The target is a DUF4219 domain-containing protein from the spider Araneus ventricosus, or possibly one domain of it.

Target sequence: MIIASNIAIEKLSKDNYDSWKLQIEAILVKNDHWNFVTGAERKPEVTGDADADNATVVVKWISDDQKAKADIILSIHPSQLSQIKNCRTSHELWTKLQNIYALKDQREKQRS

The site combines a helical surface with neighbouring loops, and the binder is an 81-residue, three-helix minibinder.

Starting design: MTPEERRQRRKAAAAVRAIEKVVAPLSINSAITIAEEALEELEAALRRSRRDPRATPGSIYRRELIVEGIRRLIRELKARQ

The predicted pose of the binder on its target:
Amino acid sequence: MIIASNIAIEKLSKDNYDSWKLQIEAILVKNDHWNFVTGAERKPEVTGDADADNATVVVKWISDDQKAKADIILSIHPSQLSQIKNCRTSHELWTKLQNIYALKDQREKQRS
Amino acid sequence: MTPEERRQRRKAAAAVRAIEKVVAPLSINSAITIAEEALEELEAALRRSRRDPRATPGSIYRRELIVEGIRRLIRELKARQ
């Protein structure tokens, strides 16, 4: 029997946030992206005369963060993508998803 | 051109090349997105350096060159869209 193209993880829809979150977290950890998503890997700041390599460090951070963001985006059903426009970092995206779907799940549980 | 200016130009060129390498395998739209986000961060860093009394003129010059190099990269990428 053929399983859908998302055999490892179903894409985020409005009704599966809790299970999706557990699965995407595992993927992000496996890909070494979770620290960007949680904000633990902070974007480097450039100060005074501190570091001749600041530009390359910033670029490397942005590149790695964009990979983390891409992993999250690819796990989202296309019908939900309009709600996450203009997120610049993976942390911003993750936080926005929590605000959209964790609060919705709480309201639905309370109503039932 | 002074030896200090030549050093800073070499460092700036290396940084711009590093950014070019990061975006080279990406789609044009993704490359533009990353380059524009990098530019925002580098411009903010340059503004902070200009206000920082510890920043050297050479480091400010290098940051200015990098910003201009990334602006050029973005123009080239958009011309390919």

At the outset, the binder rests against A55, V58, V59, I62 and Q66 on the target's helix, and reaches its loop residues K43, V46, G48, D49 and R88. All structures and binding effects described here are computed predictions, not laboratory measurements.

## Glutamate 40

Binder E40, on helix 2, forms a salt bridge with target R88, so what does E40->H do? The modelled interface is about as good as before. Histidine lies against R88, perhaps making up for the lost charge pair, and the starting design stays.

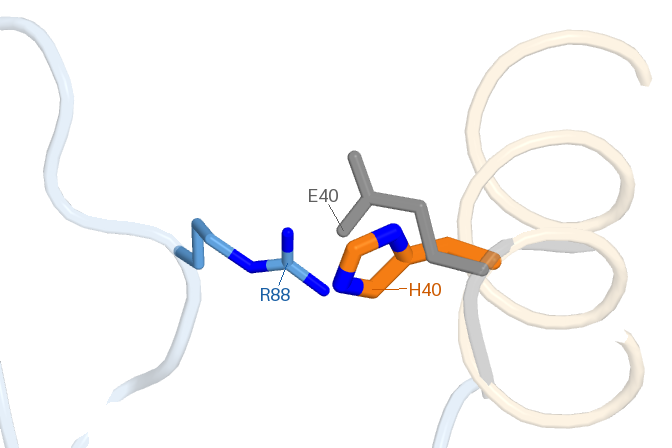
E40->H beside target R88, with the old side chain gray, the new one orange and target residues blue. Here and below, any dashes link polar atoms that lie close in one sampled model; the text follows the consensus of the predictions, so the two can differ.

## Alanine 55

Can A55->S matter, in a binder loop where alanine has no lasting contact with the target? The predicted effect is neutral. Serine finds no steady partner either, and the mutation is dropped.

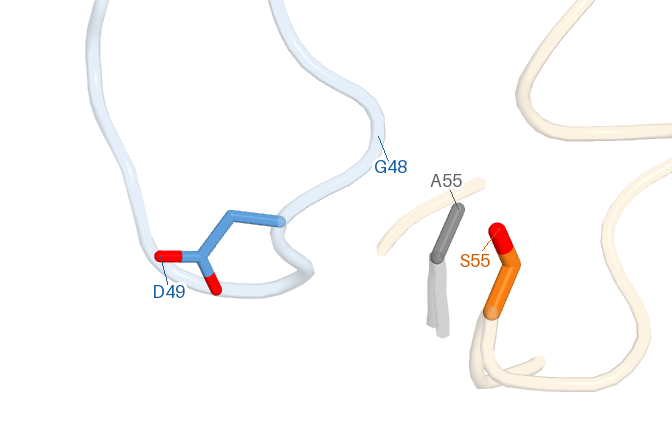
A55->S, shown with target G48 and D49.

## Alanine 45

What happens when A45->G removes the helix 2 methyl group that rests on target V46? Little changes in the prediction. Glycine only grazes V46, which suggests that this small contact contributes little. Alanine stays.

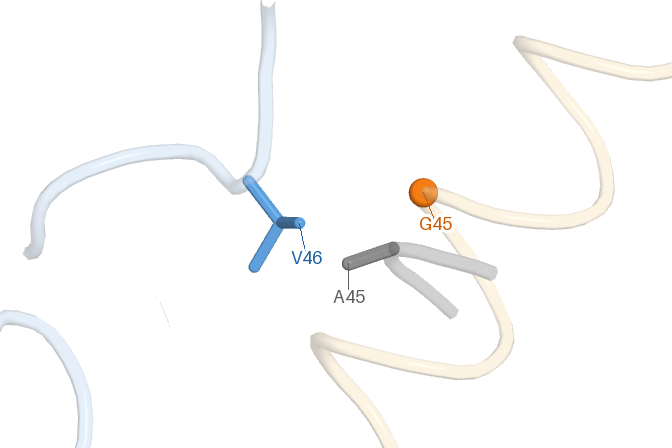
A45->G beside target V46.

## Alanine 38

A38 on binder helix 2 hardly reaches target I62. Does the bulkier A38->I make a difference? The modelled interface holds level, so the mutation is not kept. Isoleucine meets target V59 and I62, and the binder shifts, setting its R63 against target G48. However, binder E41 and L42 lose target V58 and A55 respectively, so gains and losses may cancel.

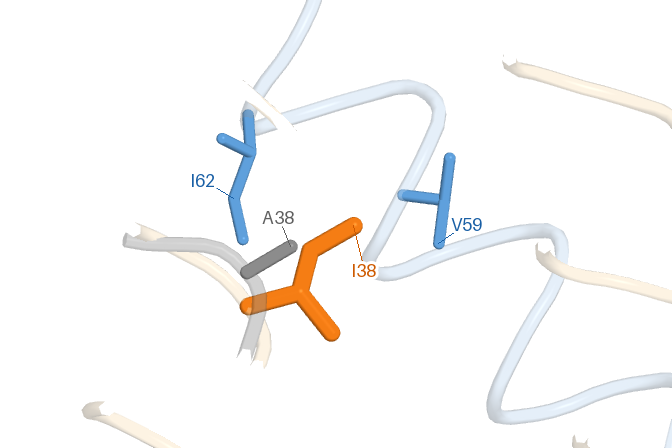
A38->I with target V59 and I62.

## Arginine 48 to methionine

From helix 2, binder R48 hydrogen-bonds to the backbone of target V46. How does R48->M fare? It ties with the starting design in the prediction and is set aside. Methionine merely brushes target T47, and binder E41 stops packing against target K43. The hydrogen bond appears dispensable here.

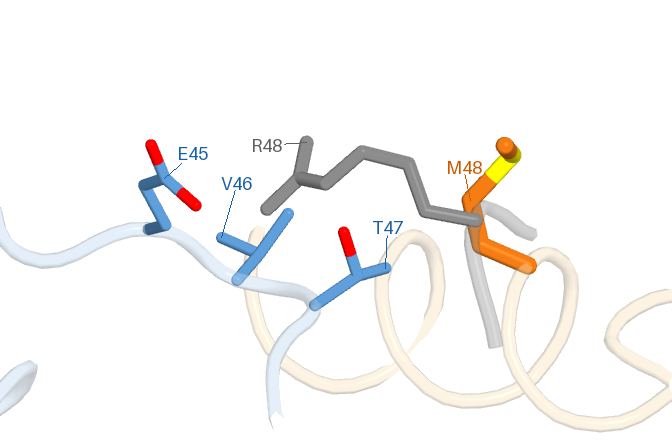
R48->M with target E45, V46 and T47.

## Arginine 48 to phenylalanine

What if R48->F trades the same backbone bond for an aromatic ring? Again the predicted effect is negligible. Phenylalanine leans on target T47, possibly a fair exchange for the bond, and arginine is retained.

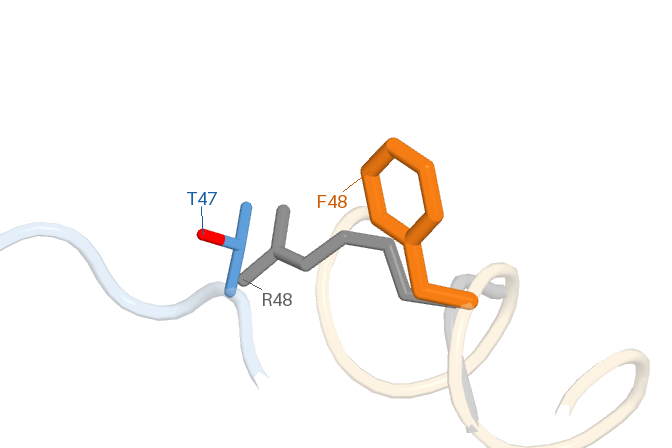
R48->F near target T47, with the old binder laid onto the new pose.

## Threonine 56

Binder loop residue T56 skims target D49, so where does T56->N lead? The modelled interface neither improves nor deteriorates appreciably. Asparagine makes no consistent target contact, and binder E41 loses its packing with target V58, apparently at little cost. Threonine remains.

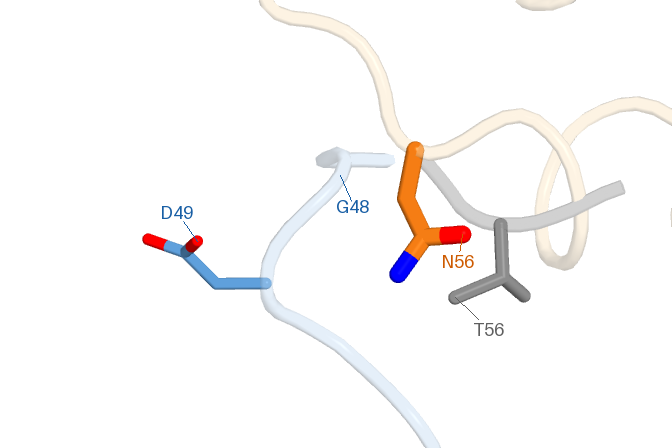
T56->N, shown with target G48 and D49.

## Valine 22

On binder helix 1, V22 sits against target V59. What comes of enlarging it with V22->Y? The prediction is essentially unchanged, and valine stays. Tyrosine spans target V59, K60 and S63 and hydrogen-bonds to S63, so the contacts alone do not explain the lack of gain.

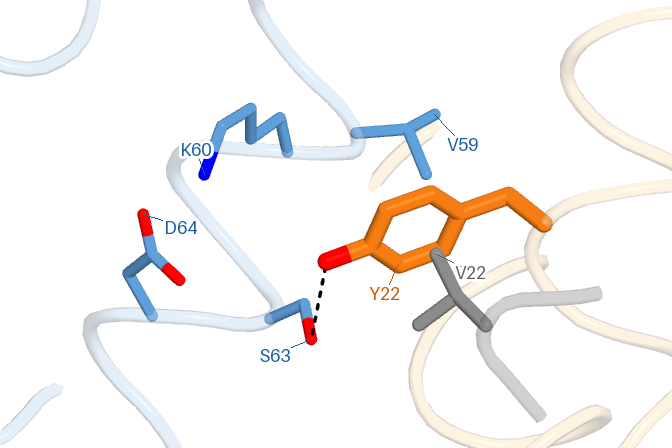
V22->Y with target V59, K60, S63 and D64.

## Isoleucine 34

I34 on binder helix 2 nestles against target I62 and Q66. How does the interface respond to I34->H? The predicted effect is negative, leaving the starting design in front. The variant cannot be placed on the target with confidence, so its contacts are unknown. A flat, polar ring is probably a poor substitute for a branched hydrocarbon beside I62.

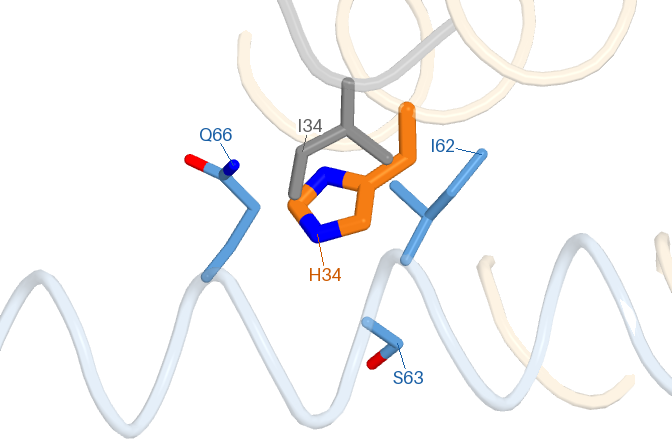
I34->H with target I62, S63 and Q66.

## Arginine 63

Binder R63, on helix 3, donates a hydrogen bond to the backbone of target G48. What follows from R63->M? The modelled interface improves, making this the best design so far and the basis for what follows.

Methionine packs against G48 and the pose shifts. Binder A15, A18 and V22 gain contacts with target D51, A52 and K60 respectively, while binder E41 and L42 lose target V58 and A55. A flexible, uncharged side chain may fit the loop more easily and let helix 1 settle closer.

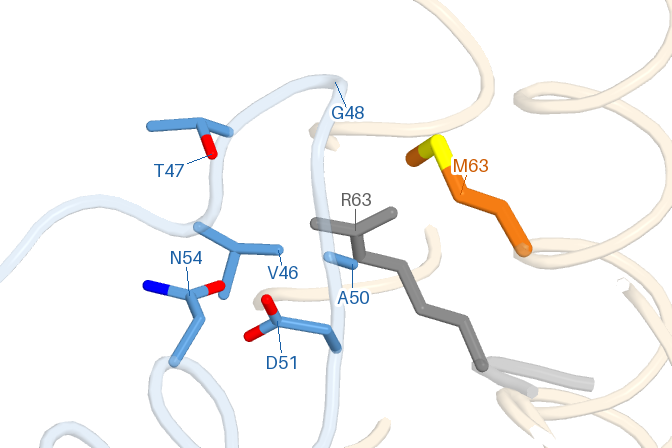
R63->M with target V46, T47, G48, A50, D51 and N54.

## Leucine 42 to lysine

In this pose, L42 on binder helix 2 only just reaches target V46 and A50. What does L42->K bring? The modelled interface deteriorates sharply, and leucine is kept. No reliable pose emerges, plausibly because lysine's charge would have to shed water among nonpolar side chains.

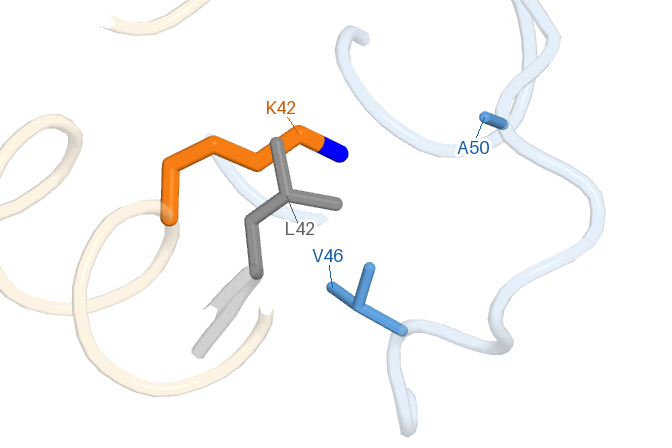
L42->K with target V46 and A50.

## Arginine 48 to tyrosine

Binder R48 still bonds to the backbone of target V46, so how does R48->Y compare? The predicted effect is strongly negative, with no trustworthy placement, and the mutation is discarded. Losing the bond is an incomplete explanation, since methionine and phenylalanine were tolerated. Those variants lacked M63, so the shifted pose, tyrosine's hydroxyl or both could be responsible.

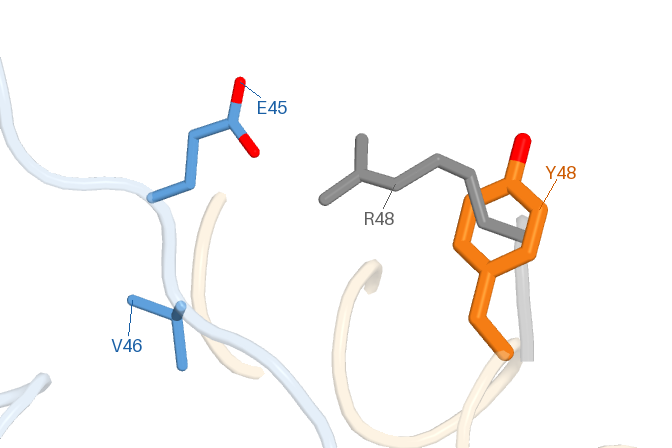
R48->Y with target E45 and V46.

## Serine 49

Does S49->H change matters on helix 2, where serine has only glancing contact with target G48? The modelled interface comes out about even, so serine stays. Histidine lies against G48 and hydrogen-bonds to its backbone, but binder R48 loses its bond to target V46. One backbone bond seems simply to replace another.

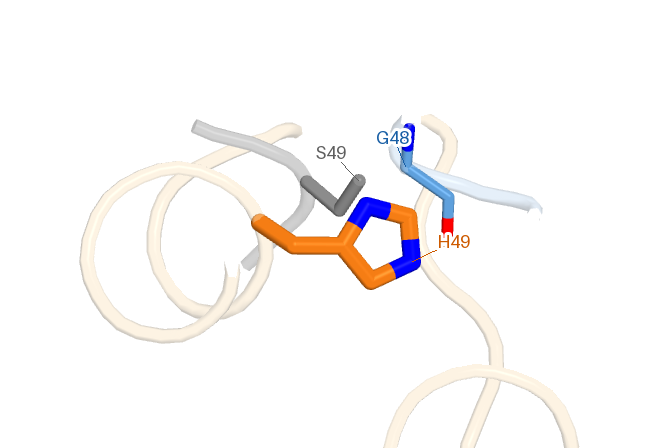
S49->H beside target G48.

## Glutamate 37

E37 on binder helix 2, initially hydrogen-bonded to target Q66, now rests on target I62. What is the effect of E37->L? The modelled interface improves greatly, and L37 joins M63 in the best design so far.

Leucine contacts target I62, Q66 and R88, while binder L42 closes onto target V46. The likely reason is that leucine can cover I62 and the hydrocarbon stems of the two polar residues without burying a charge.

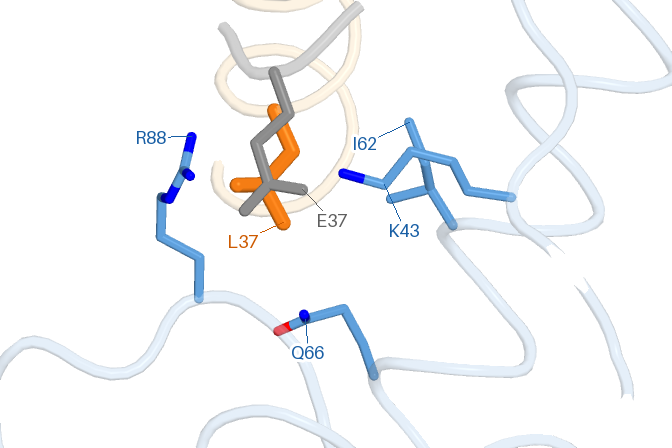
E37->L with target K43, I62, Q66 and R88.

## Leucine 26

L26, in a binder loop, lightly brushes target S63. How does L26->Y turn out? Its predicted effect is negative, so leucine remains. Tyrosine both packs against S63 and hydrogen-bonds to it, and these added contacts leave the decline unexplained.

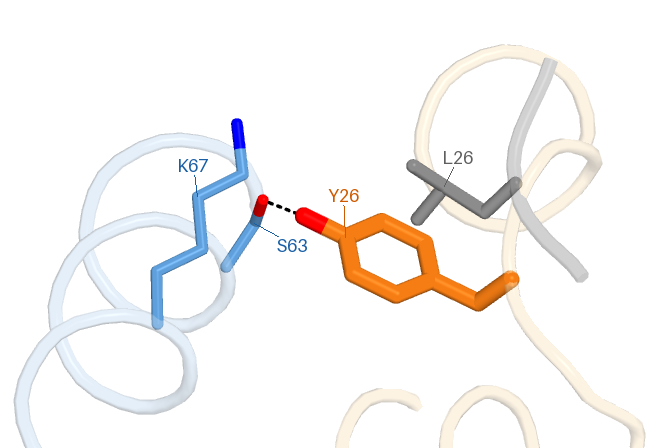
L26->Y with target S63 and K67.

## Leucine 42 to phenylalanine

With binder L42 now lying against target V46, what does L42->F do? The predicted effect is positive, and the mutation is carried forward. Phenylalanine touches both V46 and A55 of the target, and binder M63 now packs against target V46, G48 and A50. Taken with the lysine result, this suggests a nonpolar space between the target's loop and helix that the larger ring fills better.

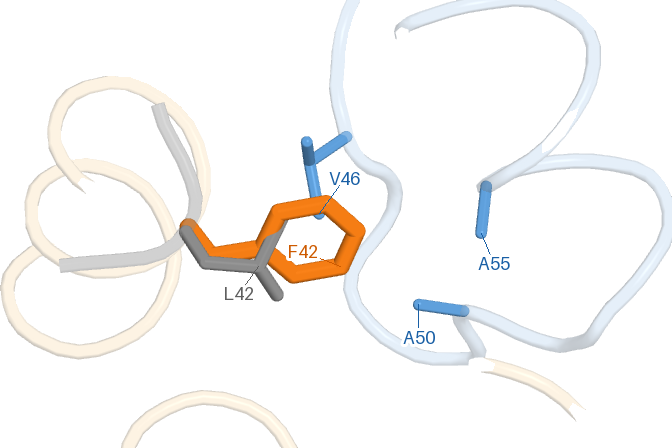
L42->F with target V46, A50 and A55.

## What the target asks of a binder

The best design overall is E37->L + L42->F + R63->M, whose interface is confidently modelled and predicted to be far better than the starting one.

Final sequence: MTPEERRQRRKAAAAVRAIEKVVAPLSINSAITIAELALEEFEAALRRSRRDPRATPGSIYRMELIVEGIRRLIRELKARQ

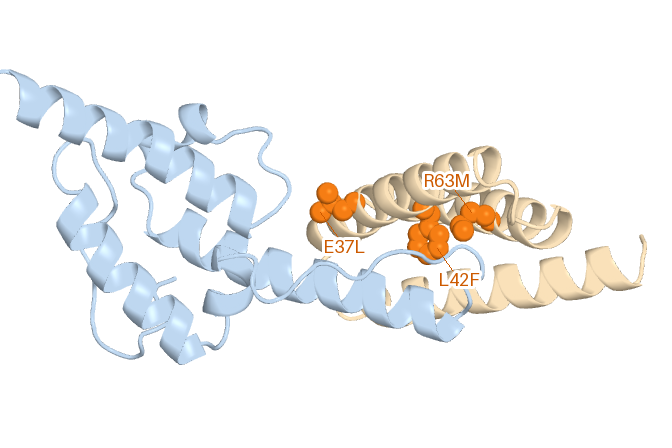
The final complex, with the target pale blue, the binder pale orange and the side chains that differ from the start as orange spheres.

The predictions favor nonpolar side chains across both parts of the site. On the binder, I34 and L37 cover target I62, I19 and V22 cover target V59, F42 bridges target V46 and A55, and flexible M63 lies along the loop around target G48.

Polar contacts complete the modelled interface. Binder E40 and E41 form salt bridges with target R88 and K43, while binder R48 and R62 hydrogen-bond to the backbone of target V46 and A50. Of these, E40 and R48 could be replaced in the starting design with little predicted change.

The predictions argue against histidine at binder position 34, lysine at 42, tyrosine at 26 and, at least alongside M63, tyrosine at 48. Extra hydrogen bonds to target S63 bring no computed gain. What they favor most is well-fitted hydrophobic packing at binder positions 37, 42 and 63.